How does a small protein hold on to a surface made largely of β-strands? Such a site offers backbone groups that need hydrogen-bond partners, among side chains that are oily in some places and charged in others. Our target, an ASCH domain-containing protein, poses this problem to a 69-residue minibinder. The structures and binding effects we discuss come from a prediction model, so they are presumably reasonable guesses, but none has been measured.

The target sequence: MSAHAIFDLAPLGSIVSWSDATPQPPERHKKKLSAWKTRNSQGRLIRKHGERTTGSYVARPDFTIHEGDFGGNGTIIVRIHRTFSVDSELIFNVLERPRTGSVRIFDRAGEYAELVHLAEDREAAEAWLKRHGYPNAVLDEVTANEVAADVIEGRAAA

The starting binder: QKNYETYIVTVFPKGTPLGSGLRVIFPMPVSNEVKEELAEKAKTLSYEEASKLAEKLKKLNLEEYLKEQ

Predicted complex (target, then binder):
């Protein structure tokens, strides 16, 4: 899929991969392998921003992927996000879609909301929020109608 | 340019809620090697050390950070 197709078709909370379609370098070539893994990785789709105009400037649509969290003893110390414009030349795939009954937790309402957690149900979502500091959080349930629409429109058959 | 990528590194000093992390935006890709180093350091960082790391990352571009490895 193109980056533009991810922006248009992939639901927030999907696991998305990106690739430059090159073979993985040998493990002994550490710098080459590290650069390759930058262009060939995956994460959870957490945000989409449409085209924006501020005065004479027009920002292209983009999307953000949560690549990983790092820390110890159940505490997150470092979080990595990656943003791609829709004009990215990388090849994308949807590896997994949110399941019916899952609950998206956004940090806020509106255009600049980010998905901060995908809970398996509403009870889990509410429990997660009690442990985390998101005072403006918005919950959004993945419905059977949403999943059925994805299948009918061919988006689920990635 | 229209074809762009950014990396956002958020650092959470110990006891910081996830919504209150120190966010650092890089105009260049953060390598997997840098991510692995951050993950290893994160296992042992105190609040003060994590705050200093966040400030260092805010002021460094990716190239300078790699040179100091």
């Amino acid at each position: 899929m193109s980056a533009h197709a991810i922006f248009d078709l992939a639901p927030l909370g999907s696991i998305v991969s990106w690739s430059d379609a090159t073979p993985q370098p040998p493990e002994r070539h550490k710098k080459k392998l590290s650069a390759w893994k930058t262009r060939n990785s995956q994460g959870r789709l957490i945000r989409k921003h449409g085209e924006r105009t501020t005065g004479s400037y027009v920002a292209r649509p983009d999307f953000t992927i949560h690549e990983g969290d790092f820390g110890g003893n159940g505490t997150i110390i470092v979080r990595i996000h990656r943003t791609f414009s829709v004009d990215s030349e990388l090849i994308f795939n949807v590896l997994e879609r949110p399941r019916t009954g899952s609950v998206r937790i956004f940090d806020r309402a509106g255009e600049y909301a980010e998905l901060v957690h995908l809970a398996e149900d509403r009870e889990a979502a509410e429990a997660w929020l009690k442990r985390h500091g998101y005072p403006n959080a918005v919950l959004d349930e993945v419905t059977a109608n949403e999943v059925a629409a994805d299948v009918i429109e061919g988006r689920a058959a990635a | 340019q229209k074809n762009y990528e950014t990396y956002i590194v958020t650092v959470f000093p110990k006891g910081t809620p996830l919504g209150s992390g120190l966010r650092v935006i890089f105009p260049m890709p953060v390598s997997n090697e840098v991510k692995e180093e951050l993950a290893e350091k994160a296992k042992t960082l105190s609040y003060e050390e994590a705050s200093k790391l966040a400030e260092k990352l805010k002021k460094l571009n990716l190239e300078e950070y790699l040179k100091e490895q």

The binder's first strand pairs with target residues 79 to 83, while its first helix lies near target F70 and I77. Each trial alters the parent sequence, the best design so far, and is compared with it.

## Trial 1: A42R

We begin in the binder's helix, where A42 touches target I77. A42R is predicted to improve binding, and it joins the parent sequence. Arginine keeps the I77 contact, perhaps through its long hydrocarbon stem, while binder K35 loses a salt bridge to target E67. These contacts do not explain the gain.

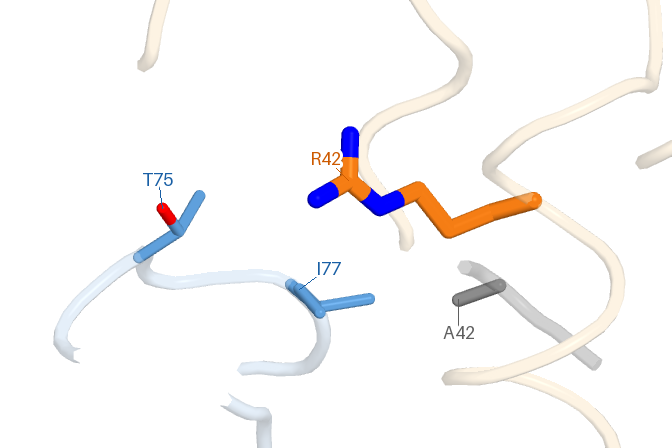
A42R near target T75 and I77, with the old side chain gray, the new one orange and target residues blue. Throughout, dashed lines are the polar contacts of just the one model drawn; the text goes by what most predictions agree on, which may be fewer bonds.

## Trial 2: L18F/E36D

Binder loop residue L18 nestles against target I76, H132 and Y134, whereas E36, in the helix, has no steady partner. L18F/E36D comes out far behind in the prediction. The binder cannot be placed reliably. A rigid ring may fit poorly where leucine sat, though aspartate could also weaken the helix.

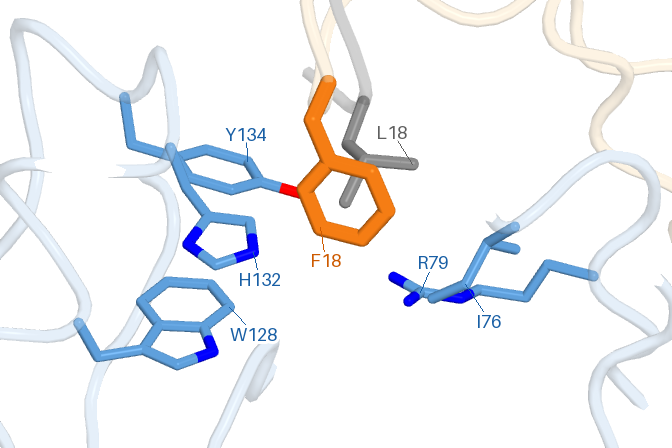
L18F near target I76, H132 and Y134.

## Trial 3: Y4F/E5P

In the binder's N-terminal loop, Y4 makes a backbone hydrogen bond with target S85, and E5 forms a salt bridge with target R82 while touching F84. Y4F/E5P is expected to reduce affinity. The docking becomes uncertain. Proline removes the charge and constrains the backbone, but we cannot separate that from losing tyrosine's hydroxyl.

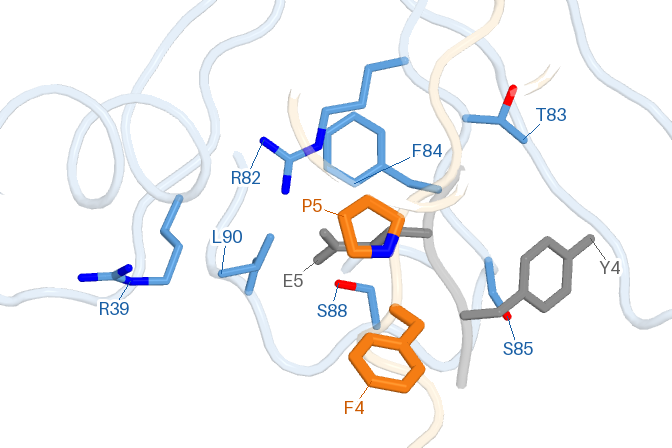
Y4F and E5P near target R82, F84 and S85.

## Trial 4: E5K

Now E5K alone reverses the charge facing target R82. It is predicted to diminish binding sharply. No dependable arrangement emerges, plausibly because attraction to the arginine has become repulsion.

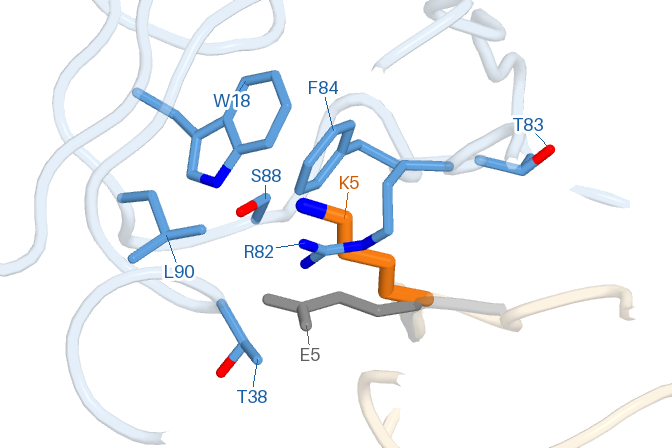
E5K near target R82 and F84.

## Trial 5: I8M/A39M

Binder I8 pairs its backbone with target H81, and A39, in the helix, touches target F70. With I8M/A39M, predicted binding is severely impaired. The model cannot settle on a complex. Methionine lacks the β-branching that suits a strand at position 8, and may be too long at 39; either could matter.

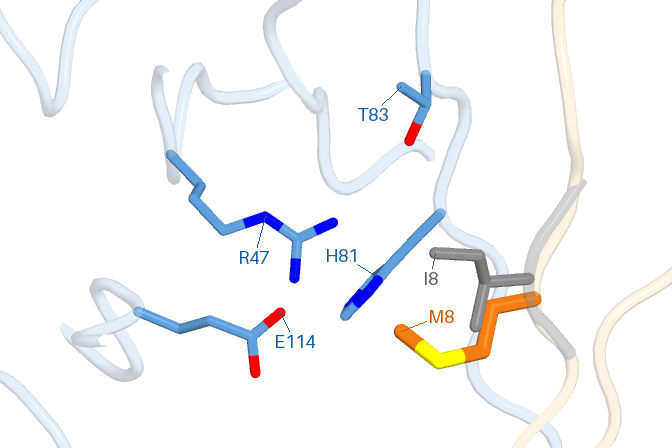
I8M near target R47, H81 and T83.

## Trial 6: R23Y

R23, on the binder's second strand, forms a salt bridge with target E114 but also sits near the positive target R47. R23Y comes out far behind in the prediction. With the binder's position now doubtful, we can only infer that the bridge is worth more than relief from the like charge.

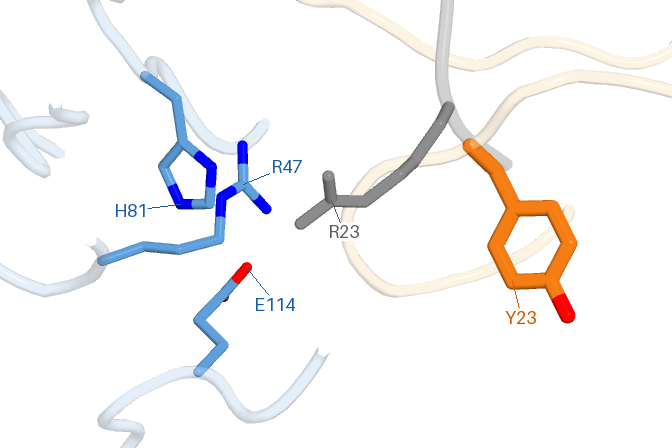
R23Y near target R47, H81 and E114.

## Trial 7: E5W/L38W

E5W/L38W replaces the partner of target R82 and a helix residue that grazes target I77 and V78. The pair is predicted to impair binding. No trustworthy contacts can be read. Tryptophan cannot keep the salt bridge, and its bulk may also crowd position 38.

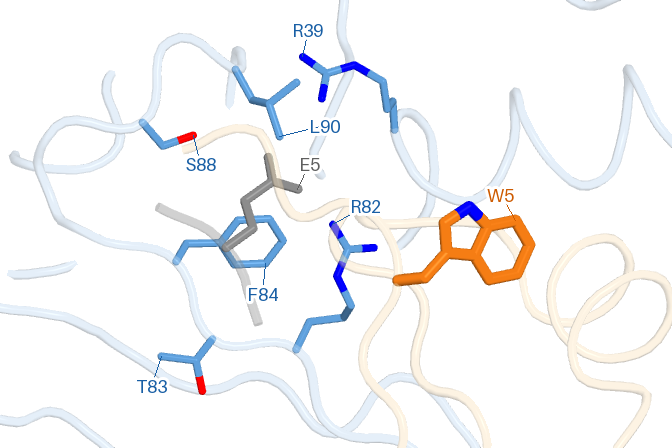
E5W near target R82 and F84.

## Trial 8: E5Q/A39P

E5Q/A39P neutralizes the residue facing target R82 and puts proline where alanine meets target F70. We should expect reduced affinity here. The complex is poorly defined, and there are two suspects: glutamine has glutamate's shape without its charge, and proline tends to break helices.

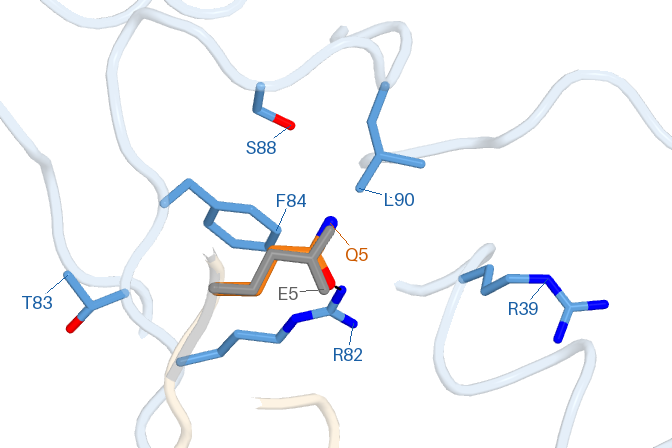
E5Q near target R82 and F84.

## Trial 9: L18K

L18K changes only the leucine lying against target I76, H132 and Y134. The prediction puts it far behind. The binder finds no convincing placement, probably because a charged tip suits this largely nonpolar patch poorly. Together with the phenylalanine variant, this suggests that both shape and hydrophobicity count.

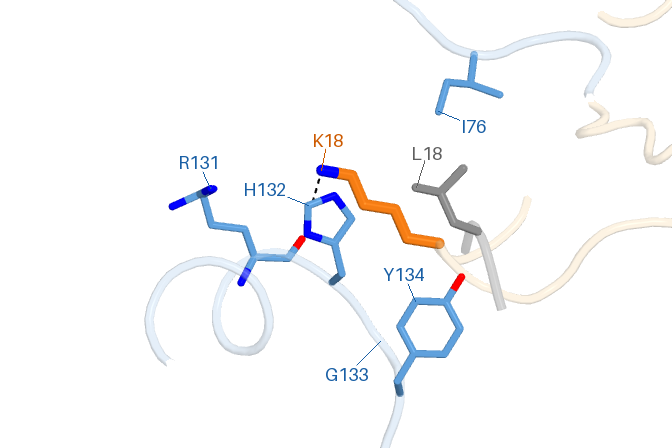
L18K near target I76, H132 and Y134.

## Trial 10: E5D

E5D keeps the negative charge that pairs with target R82 but shortens the side chain by one methylene. It is predicted to diminish binding. The geometry is again unresolved. Charge alone seems insufficient, and glutamate's reach may be needed to meet the arginine.

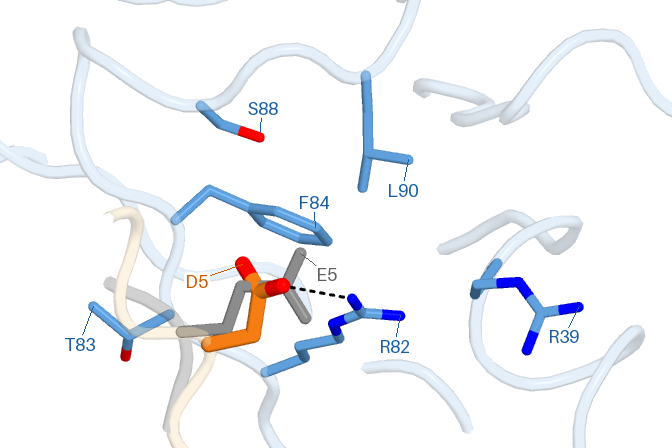
E5D near target R82 and F84.

## Trial 11: T10D/A39V

Binder T10 pairs its backbone with target R79, and A39 rests against target F70. T10D/A39V is expected to enhance affinity, so both substitutions enter the parent sequence. D10 keeps the pairing and adds a hydrogen bond to target H81, although it lies near the like-charged target E114. V39 reaches beyond F70 to target G71, I77 and V78. Filling that nonpolar space is an attractive explanation, but neither substitution is tested alone.

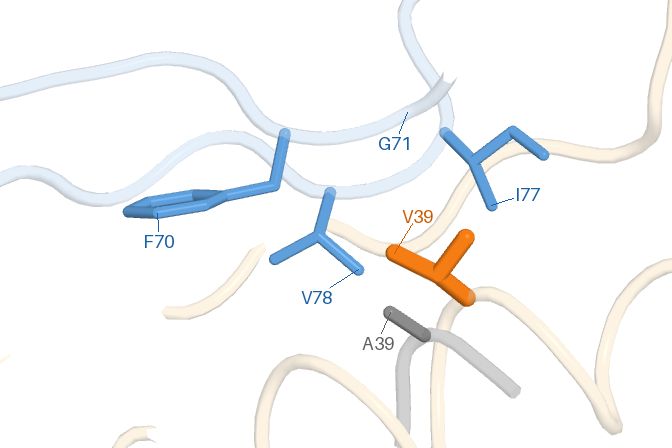
A39V near target F70, G71, I77 and V78.

## Trial 12: L38M/V39L

Binder L38 brushes target I77 and V78, and V39 meets those residues along with F70 and G71. For L38M/V39L, the model predicts greatly impaired binding. It offers no reliable structure. Leucine, like methionine earlier, may overfill the space at 39, though both came with a second substitution.

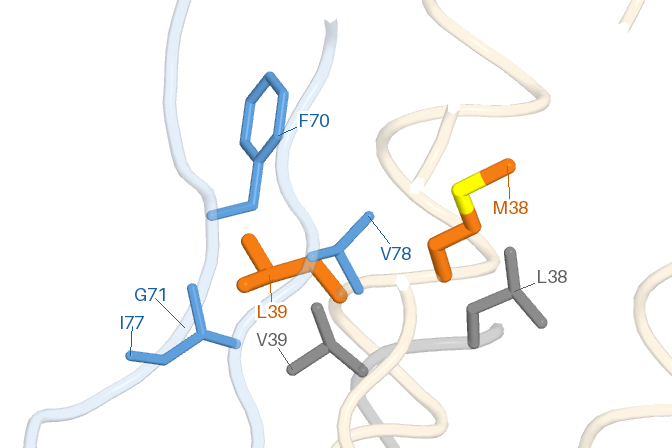
L38M and V39L near target F70, G71, I77 and V78.

## Trial 13: T6H

Back on the binder's first strand, T6 shares a backbone hydrogen bond with target T83. T6H comes out far behind in the prediction and is set aside. Histidine keeps that bond, leans against T83 and adds another hydrogen bond to it, but binder V39 loses touch with target G71 and I77. The local gain may come at the expense of the helix's fit.

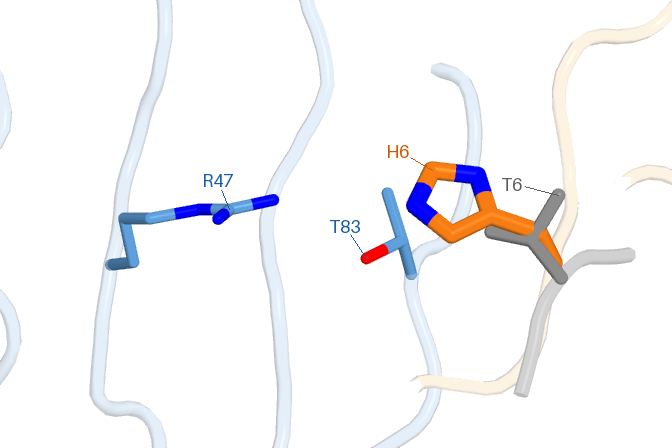
T6H near target R47 and T83.

## Trial 14: T6H/R42G

This trial changes the same threonine opposite target T83, together with the arginine lying against target I77. T6H/R42G is predicted to boost binding greatly, and it becomes the parent sequence. H6 keeps the backbone bond and rests against T83, while G42 only skims I77. Binder V30 takes up contact with target I80 as V9 gives it up, and V39 loses I77 but keeps G71.

R42G is all that separates this design from the previous trial, so it makes the difference when H6 is present. Perhaps a smaller residue lets the helix settle alongside the altered strand. Yet arginine was favored over alanine earlier, so the preference appears to depend on context.

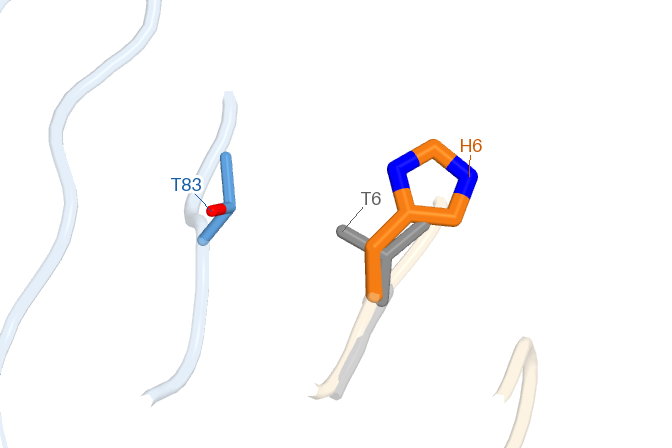
T6H near target T83.

## Trial 15: N3G/G42A

Binder N3 has no steady target contact, and G42 lightly touches target I77. N3G/G42A comes out about level in the prediction, and the parent sequence stays. G3 grazes target S85, D87 and S88, and A42 still just reaches I77. Binder Y4 gains hydrogen bonds to target D62 and S85, and L38 meets target V78. These extra contacts bring no clear predicted benefit.

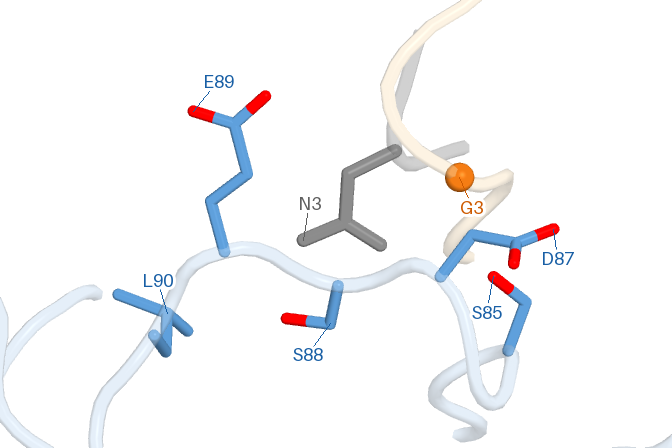
N3G near target S85, D87 and S88.

## Trial 16: R23T/P29M

Binder R23 bridges to target E114, and P29, in a loop, sits against target T38. R23T/P29M is expected to reduce affinity substantially. Neither new residue holds a steady contact, and the binder shifts. Its first strand slips register: Y4 now pairs with target T83 and H6 with H81, while Y7 leaves target R82 for I80. R23, P29 or both may help keep the strand aligned.

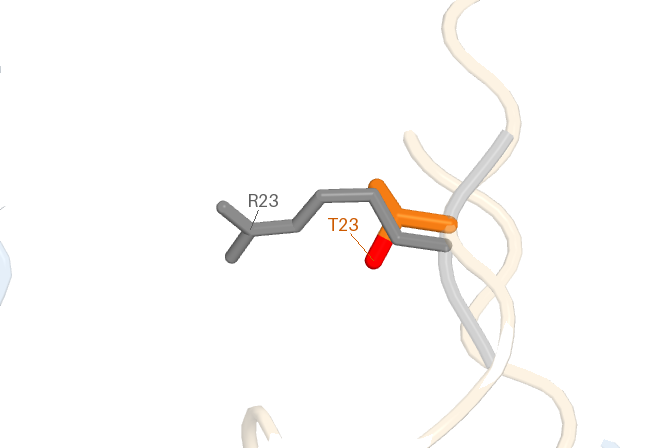
R23T, shown without target residues.

## What this target wants

The best design overall is that of trial 14, carrying T6H/T10D/A39V/A42G relative to the start. It comes out far ahead of the starting binder in the prediction, with a confidently modelled interface.

Its sequence: QKNYEHYIVDVFPKGTPLGSGLRVIFPMPVSNEVKEELVEKGKTLSYEEASKLAEKLKKLNLEEYLKEQ

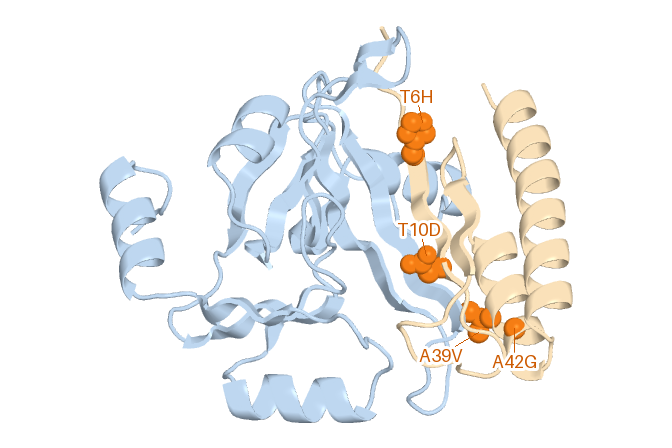
The final complex, with the target pale blue, the binder pale orange and side chains that differ from the start as orange spheres.

The predictions favor a binder whose residues 6, 8, 10 and 12 pair by their backbones with target T83, H81, R79 and I77. Beside that strand, they favor glutamate at 5 and arginine at 23, for salt bridges to target R82 and E114. Binder Y7 also engages target R82, though it was never varied.

For the nonpolar contacts, they favor leucine at 18 against target I76, H132 and Y134, and a compact residue such as valine at 39 against target F70 and V78. Binder F12, P29, V30, K35 and K43 complete the contact surface. Histidine at 6 is favored only with a small residue at 42, glycine or apparently alanine.

The predictions argue against shortening or reversing the charged side chain at 5, removing the charge at 23 or adding one at 18. More tentatively, they disfavor a ring at 18 and long residues or proline at 39. An added hydrogen bond is no guarantee of better predicted binding, so judge each substitution by how the strand and helix fit together.